Student: The target is a bacterial enzyme of the catechol 2,3-dioxygenase-like lactoylglutathione lyase family, with this sequence: MFSHVQLGARDLSRMIRFYDDVLAELGLKRAANVDDIAGVIWKKAGQRWPQFVVNVPYNGLPATWGNGCQISFAAVSPDAVASAWSVALACGGYDEGEPGIRPLYNEDFYSAYCRDPEGNKLSFVFAGGLSDSFKGI

The starting antibody Fv, numbered sequentially along its heavy (H:) and light (L:) chains, is: VH: QVQLQQPGAELVKPGASVKLSCKASGYTFTNYFIHWVKQRPGRGLEWIGRIHPKFDYIAYNEKFKSKATLQVDKPSSTAYMQLSSLTSEDSAVYYCAREDLVKTPGMEYWGQGTTLTVSS VL: QAVVTQESALTTSPGETVTLTCRSSTGAVTTGNSANWVQEKPDHLFTGLIGGTSNRAPGVPARFSGSLIGDKAALTITGGQTEDEAIYFCALYYSNVYVFGGGTKLTVL

In silico complex, binder last:
């Protein structure tokens, strides 16, 4: 569906530190030698796409977060959801909803919510059909 | 008023294990990473690893994965590093340092260090 | 493992500006390496100065600044003072681990 998703950062070093640790809980690794694009890419090892990108804004102005925006990362298990959420809070994120089932969406829709250090809203999601796709990667 | 208190010295025999302590005060212990660093004369500094006290989230320098074990005791606000199978190469000064993740530079507050001597 | 390289020694005078550098064996140092600068004074007194390439720790004098210059991380001391005589270590971040440089001994004459 997506080739990539991209966020701007005001403090790239801080955001890299946050996402390195959080995305590792989801099986995503920082791509090597991403030095010349004013940013950083995370992806699954051995795959080119999809990518998560954090960089400085192209127009040179400070990054902002968007009210009503959310980036949702797929997780392979409820434990991965909880781990990613816990690591996010340890690394300077903010709590927006503890790990739990959200029965309004699906009987096995398990999710958690946070904001990164610069206020971008995130979720980590385990769900039935989604989990089968992840396990097959 | 942030303080990381370490014992000044430890003397141990080769082949033994030792558990070095780092008692934190002046802040909420469970909210910050604790790093461990080794200093040998003429060898500079070596980063050993870090631990988050609340989540037991631990990362190690691969060189030290079989040598060091990081732990915390939340009730006493104390971080520990256990070093196993000691040799003369482990004789060094060992520091703990608190990391303020996002707002300030990484390892800003340091303990005074524990001098470990491994001697027969 | 990556190797981090610093000048072994530099000399400056009070009031002068001096720049210390920190190079990575893996290529150009970027903001992704989250450079840290730490000061060691006599009797093993360590103080963090800079983290995240340019973020000054609380209480650190404004004469200390961090930046990227060319392919390296840099610590610049603008208007150095005799009390700045110390050993300065940089550390570079490589995906959840830090690697320290060998340290630069700064002499202020």
């Amino acid at each position: 569906m997506f080739s990539h998703v991209q966020l701007g950062a005001r403090d790239l070093s801080r955001m890299i530190r946050f996402y390195d640790d959080v995305l590792a809980e989801l099986g995503l690794k920082r791509a090597a030698n991403v030095d010349d694009i004013a940013g950083v890419i995370w992806k699954k090892a051995g795959q080119r796409w999809p990518q998560f990108v954090v960089n400085v804004p192209y127009n040179g102005l400070p990054a902002t977060w968007g009210n009503g925006c959310q980036i949702s990362f797929a997780a392979v298990s409820p434990d991965a959801v909880a781990s990613a959420w816990s690591v996010a809070l340890a690394c300077g994120g903010y709590d927006e909803g503890e790990p739990g089932i959200r029965p309004l969406y699906n009987e096995d829709f398990y999710s958690a919510y946070c904001r990164d250090p610069e206020g971008n809203k995130l979720s980590f999601v385990f769900a039935g059909g989604l989990s089968d796709s992840f396990k097959g990667i | 008023q942030v303080q990381l208190q370490q014992p000044g010295a430890e003397l141990v025999k080769p082949g033994a294990s030792v558990k070095l302590s780092c008692k934190a005060s002046g802040y909420t212990f469970t909210n910050y990473f604790i790093h461990w660093v080794k200093q040998r004369p003429g060898r500079g500094l070596e980063w050993i690893g870090r631990i988050h006290p609340k989540f037991d989230y631990i990362a190690y320098n691969e060189k030290f994965k079989s040598k060091a074990t990081l732990q915390v005791d939340k009730p006493s606000s104390t971080a520990y590093m256990q070093l196993s199978s000691l040799t003369s190469e482990d004789s060094a000064v060992y520091y703990c340092a608190r990391e303020d993740l996002v707002k300030t530079p990484g390892m800003e507050y340091w303990g005074q260090g524990t001098t470990l001597t491994v001697s027969s | 493992q990556a190797v981090v390289t610093q000048e072994s020694a530099l000399t400056t005078s009070p009031g002068e500006t001096v720049t210390l550098t920190c190079r990575s064996s893996t290529g150009a140092v970027t903001t992704g390496n989250s450079a840290n600068w730490v000061q060691e004074k006599p009797d093993h007194l360590f103080t963090g100065l800079i983290g995240g390439t340019s973020n000054r720790a609380p209480g650190v004098p404004a004469r200390f600044s961090g930046s990227l210059i060319g392919d390296k991380a840099a610590l610049t001391i603008t208007g150095g003072q005799t009390e700045d005589e110390a050993i300065y270590f940089c550390a570079l971040y490589y995906s959840n681990v830090y690697v320290f440089g060998g340290g630069t001994k700064l002499t202020v004459l």

Tutor: Every structure and effect on binding here is a computer prediction, not a measurement.

Student: What does F to W at position H:55 do?

Tutor: It is predicted to weaken binding greatly. H:F55, in CDR-H2, rests against S86, L89 and A90 on a target helix. With tryptophan, the antibody has no reliable placement on the target. The larger double ring may fit that surface poorly. The starting design stays as the current lead.

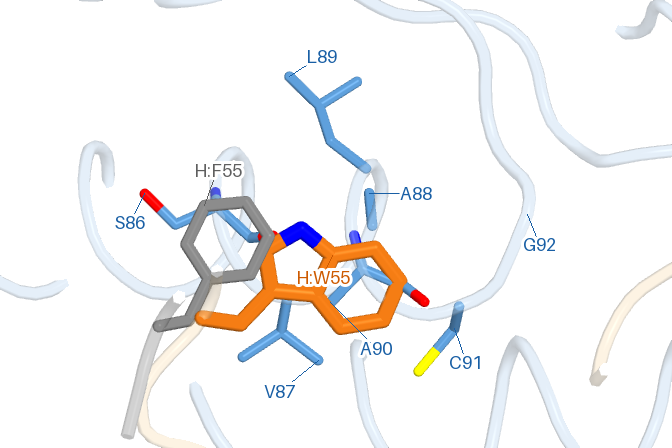
F to W at position H:55, overlaid on the earlier pose near target S86, L89 and A90, with the old side chain gray, the new one orange and target residues blue. Here and below, any dashes link polar atoms that lie close in one sampled model; the description keeps to bonds found in a majority of the models.

Student: How about G to K at position L:52?

Tutor: The modelled interface deteriorates sharply, and the change is dropped. L:G52, in CDR-L2, only grazes target S13, and the lysine variant finds no convincing pose. A long, positive side chain could be crowded here, or repelled by target R14 and R17.

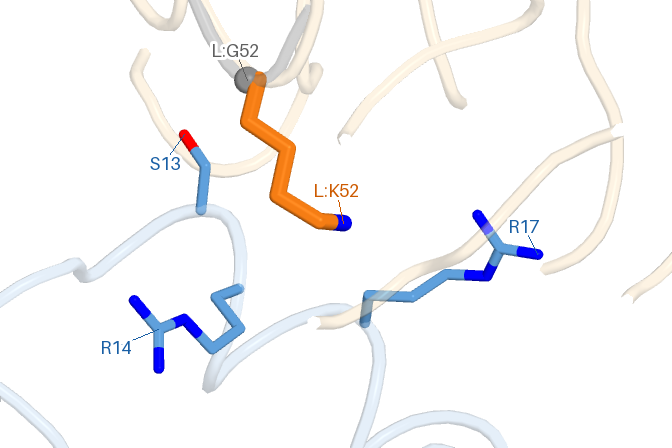
G to K at position L:52, overlaid on the earlier pose near target S13, R14 and R17.

Student: And F to H at position H:55?

Tutor: That is expected to hurt, though less than tryptophan. The pose is again uncertain, so the packing on target S86, L89 and A90 can no longer be counted on. Since a larger ring and a smaller, more polar one both fare worse, phenylalanine seems to suit this patch in both size and hydrophobicity. It stays.

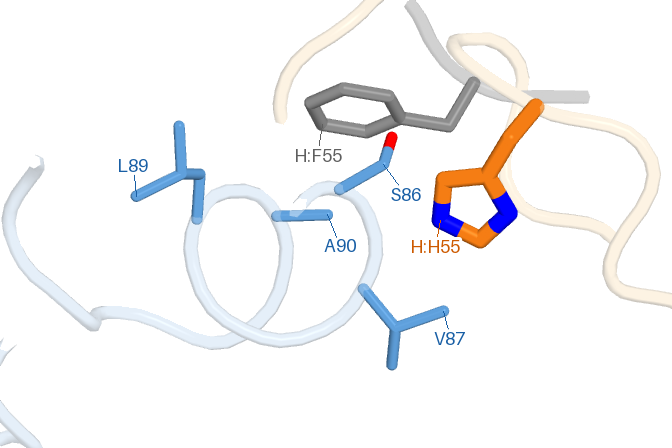
F to H at position H:55, beside target S86, V87, L89 and A90.

Student: What happens with I to T at position H:58, A to L at position L:57 and Y to W at position L:98?

Tutor: The modelled interface improves, and this variant becomes the current lead. Neither H:58 nor L:57 touches the target consistently, before or after. In CDR-L3, L:Y98 hydrogen bonds to target R17, whereas L:W98 packs against it. A broad aromatic face is a good partner for arginine, which could explain the gain, but the three changes arrive together and none can take the credit alone.

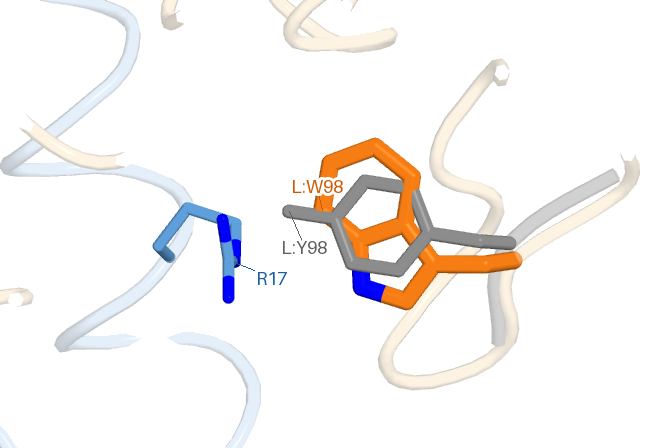
Y to W at position L:98, beside target R17.

Student: What about R to Y at position H:50, S to T at position L:34 and Y to D at position L:93?

Tutor: Together they are predicted to diminish binding severely, so none is kept. In the current lead, H:R50 forms a salt bridge with target D21, L:S34 hydrogen bonds to target S13, and L:Y93 lies against target R17 and D20 while hydrogen bonding to D20. The variant has no dependable pose. An aspartate near D20 might be repelled, but the loss cannot be assigned to one change.

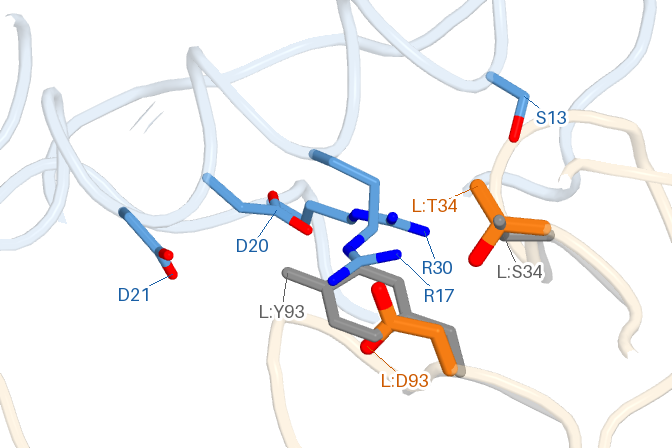
Y to D at position L:93 and S to T at position L:34, overlaid on the earlier pose near target S13, R17 and D20.

Student: What comes of H to Q at position H:52?

Tutor: This one is predicted to strengthen binding, and it is carried forward. H:H52, in CDR-H2, packs against target A90 and hydrogen bonds to its backbone, while glutamine keeps only the packing. Elsewhere, H:Y57 gains contact with target A90 and C91, and L:N55 gains a hydrogen bond to target D11. H:L101 loses contact with target R17, and L:G32 and L:S34 lose their bonds to target R30 and S13. The flexible glutamine may let the loop settle better against the helix, though such a mixed exchange gives no firm explanation.

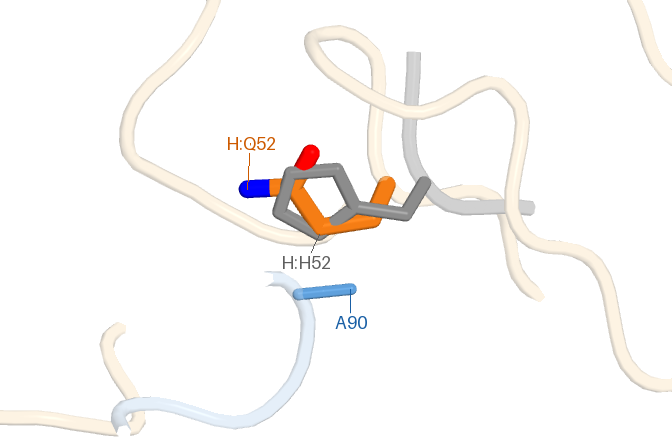
H to Q at position H:52, beside target A90.

Student: How does a variant fare with V to G at position H:102, G to S at position L:32 and Y to H at position L:93?

Tutor: It is expected to hurt badly and is set aside. In the current lead, H:V102 makes a backbone hydrogen bond with target R14, L:G32 brushes target I16 and R30, and L:Y93 holds target R17 and D20. No trustworthy pose remains. Glycine could loosen CDR-H3, and histidine may not reach D20 as tyrosine does, but these effects are not separated.

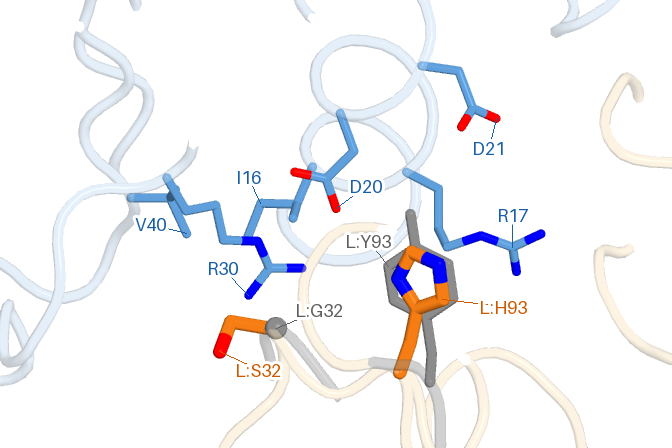
Y to H at position L:93 and G to S at position L:32, overlaid or seen near target I16, R17, D20 and R30.

Student: What does R to Y at position H:50 do by itself?

Tutor: Predicted binding weakens. H:R50, in CDR-H2, pairs with target D21 but also sits near the like charge of target R17. Tyrosine removes that repulsion and still hydrogen bonds to D21, yet the salt bridge goes, as does the bond from L:N55 to target D11. The charge pair appears to be worth more than the repulsion costs, and arginine stays.

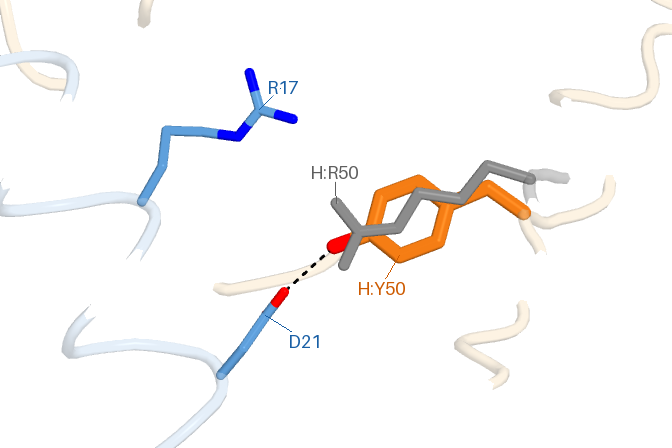
R to Y at position H:50, beside target R17 and D21.

Student: And R to F at position H:50, with L to R at position H:101 and Y to F at position L:93?

Tutor: The modelled interface deteriorates greatly, leaving the current lead in place. The variant cannot be positioned with confidence. The phenylalanines lack the polar groups with which H:R50 and L:Y93 engage target D21 and D20, and H:101 gains a charge where leucine rests on target C91. Any of these could contribute.

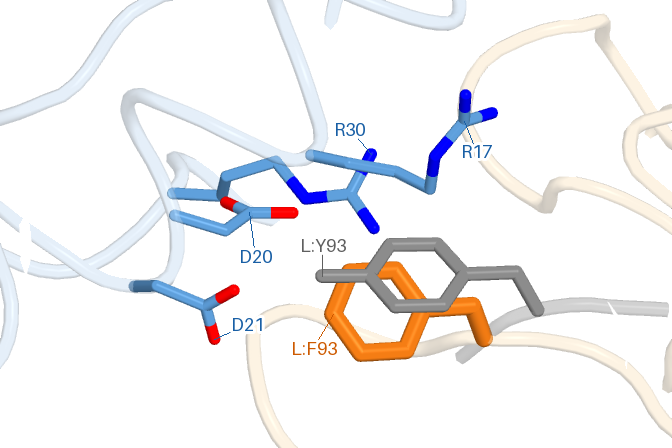
Y to F at position L:93, near target R17, D20, D21 and R30.

Student: What is the effect of F to S at position H:29?

Tutor: It is predicted to boost binding substantially, making this variant the current lead. Neither residue at this CDR-H1 position has a lasting contact with the target. The one gain is a hydrogen bond from H:Q52 to the backbone of target A90. A phenylalanine here usually tucks into the antibody itself, so removing it may shift the neighbouring loops, but the contacts do not account for so large an effect.

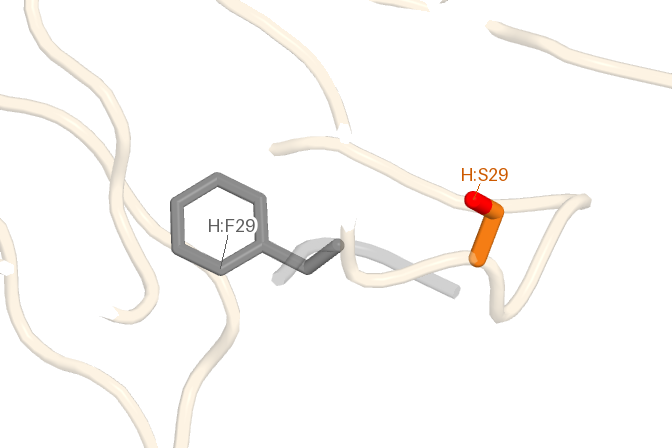
F to S at position H:29, with the old binder overlaid on the new pose and no target residue close enough to be drawn.

Student: What about F to Y at position H:33, S to H at position L:34 and Y to S at position L:93?

Tutor: A steep drop in binding is predicted, and all three are discarded. H:F33 packs against target C91, L:S34 now only skims target S13 and R17, and L:Y93 still holds target R17 and D20. The variant has no settled pose. Serine is probably too short to replace the tyrosine, while the other two changes add bulk, so the cause remains open.

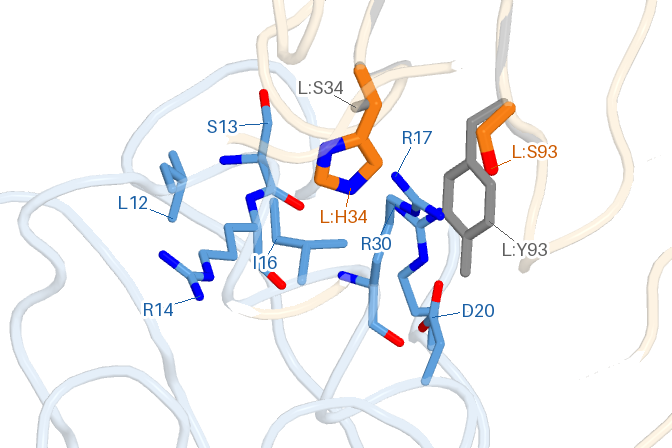
S to H at position L:34 and Y to S at position L:93, overlaid on the earlier pose near target S13, R17 and D20.

Student: How does S to N at position L:95 turn out?

Tutor: The modelled interface is essentially unchanged, and the current lead keeps its serine. L:S95, in CDR-L3, hydrogen bonds to R30 in a target loop, whereas asparagine makes only glancing contact with target D20 and R30. That bond seems to contribute little.

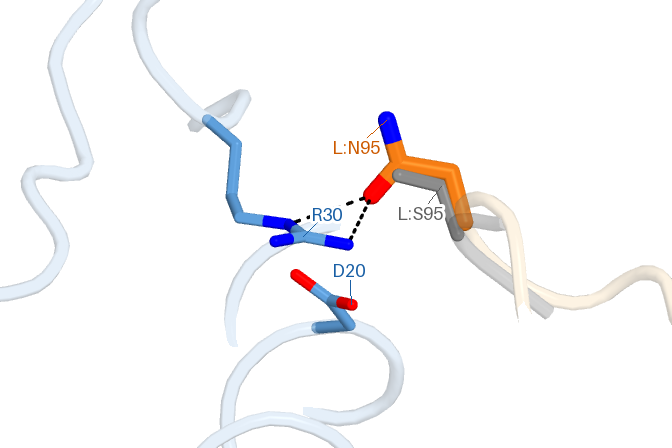
S to N at position L:95, beside target D20 and R30.

Student: And L to M at position H:101, S to I at position L:34 and Y to F at position L:93?

Tutor: That combination is expected to hurt a great deal and is not kept. H:L101, in CDR-H3, packs against target C91 and makes a backbone hydrogen bond with target R14. The variant gives no reliable pose. Methionine changes the shape of that packing, isoleucine puts a hydrophobic group near target S13 and R17, and phenylalanine cannot hydrogen bond to target D20. This variant alone does not tell those effects apart.

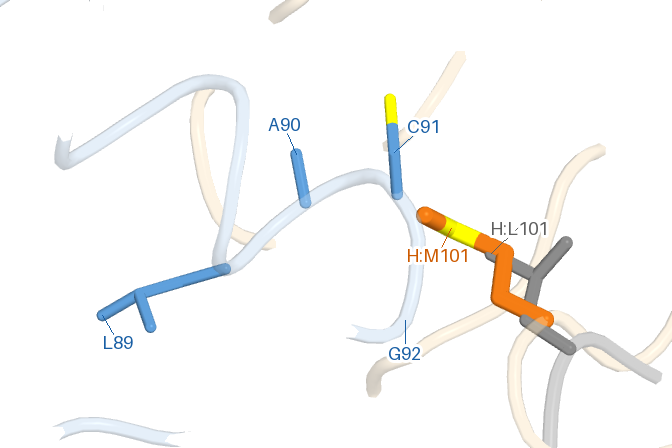
L to M at position H:101, overlaid on the earlier pose near target A90, C91 and G92.

Student: What does Y to F at position L:93 do alone?

Tutor: It is predicted to weaken binding drastically, so tyrosine stays. Phenylalanine retains the ring that lies against target R17 and D20 and lacks only the hydroxyl, yet the pose becomes uncertain. This suggests that the hydrogen bond to D20 is an anchor. Losing it could be enough to explain the other variants altered at L:93, which leaves their accompanying changes hard to judge.

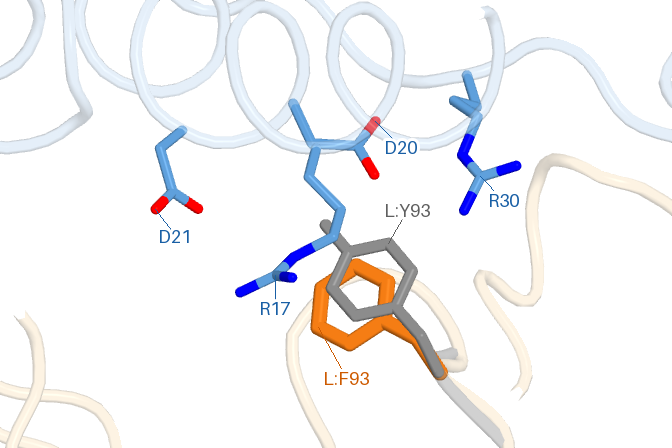
Y to F at position L:93, overlaid on the earlier pose near target R17 and D20.

Student: What happens with E to R at position H:99?

Tutor: Predicted binding diminishes sharply, and the change is rejected. H:E99, in CDR-H3, forms a salt bridge with target R17. With arginine, the antibody adopts a different pose, in which H:R99 pairs with target E98. The reversed charge probably repels R17, and the new pairing does not compensate.

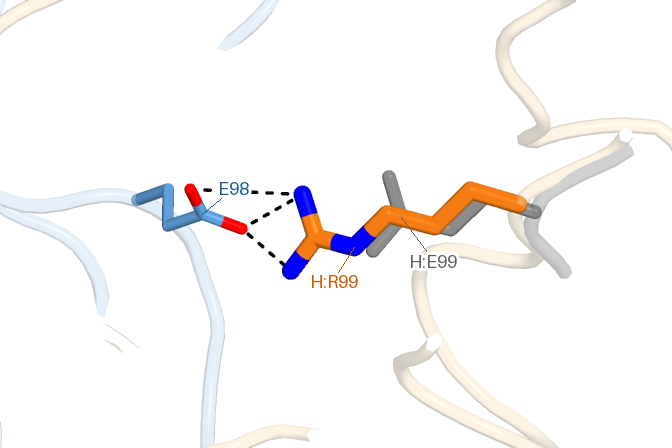
E to R at position H:99, with the old binder overlaid on the new pose near target E98.

Student: How about V to Y at position H:102, P to D at position H:105 and T to F at position L:31?

Tutor: The modelled interface deteriorates, so the current lead stands. H:Y102 packs against target G92 and Y94 but loses valine's backbone hydrogen bond with target R14. H:D105 touches R14 as proline does, but brings a negative charge near target D11. L:F31 keeps threonine's packing on target L12 and its backbone bond with target S13. Elsewhere, H:N31 and L:G52 gain backbone hydrogen bonds with target L89 and S13, while H:R50 comes close to target R17 again. The lost bond and the like charges may outweigh the gains, though no single change can be blamed.

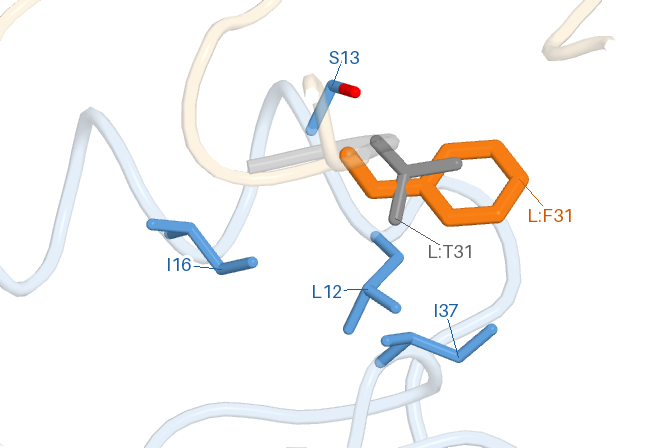
T to F at position L:31, near target L12, S13 and I16.

Student: Which design is best overall?

Tutor: The one carrying H:S29, H:Q52, H:T58, L:L57 and L:W98. It has a confidently modelled interface and is predicted to bind far more strongly than the start. Its sequence is: VH: QVQLQQPGAELVKPGASVKLSCKASGYTSTNYFIHWVKQRPGRGLEWIGRIQPKFDYTAYNEKFKSKATLQVDKPSSTAYMQLSSLTSEDSAVYYCAREDLVKTPGMEYWGQGTTLTVSS VL: QAVVTQESALTTSPGETVTLTCRSSTGAVTTGNSANWVQEKPDHLFTGLIGGTSNRLPGVPARFSGSLIGDKAALTITGGQTEDEAIYFCALYYSNVWVFGGGTKLTVL

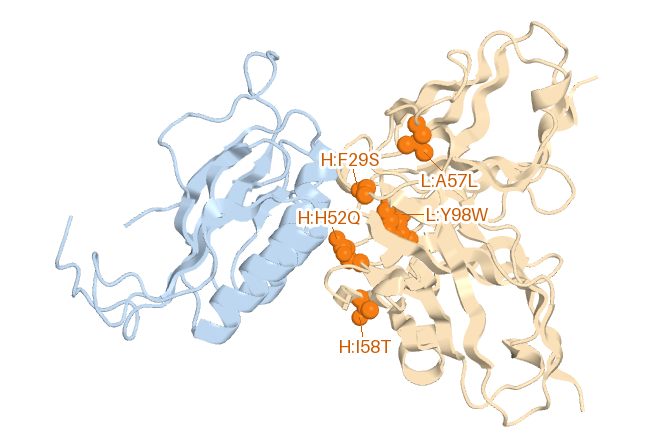
The whole final complex, with the target pale blue, the binder pale orange and the side chains that differ from the start as orange spheres.

Student: What does this target want from a binder?

Tutor: On the helix bearing target R17, D20 and D21, the predictions favor matched charges and hydrogen bonds: an acid at H:99 for R17, arginine at H:50 for D21, and tyrosine with its hydroxyl at L:93 for D20. Tryptophan at L:98 also covers R17, though its benefit is seen only alongside other changes.

On the helix bearing target L89, A90 and C91, they favor close hydrophobic packing, with phenylalanine at H:55, supported by H:F33, H:Y57 and H:L101. Glutamine is preferred to histidine at H:52, and serine to phenylalanine at H:29, apparently through an indirect effect. L:95 accepts either serine or asparagine.

The changes to avoid, on these predictions, are reversing the charge at H:99, removing it at H:50, losing the hydroxyl at L:93, putting tryptophan or histidine at H:55, and replacing glycine with lysine at L:52.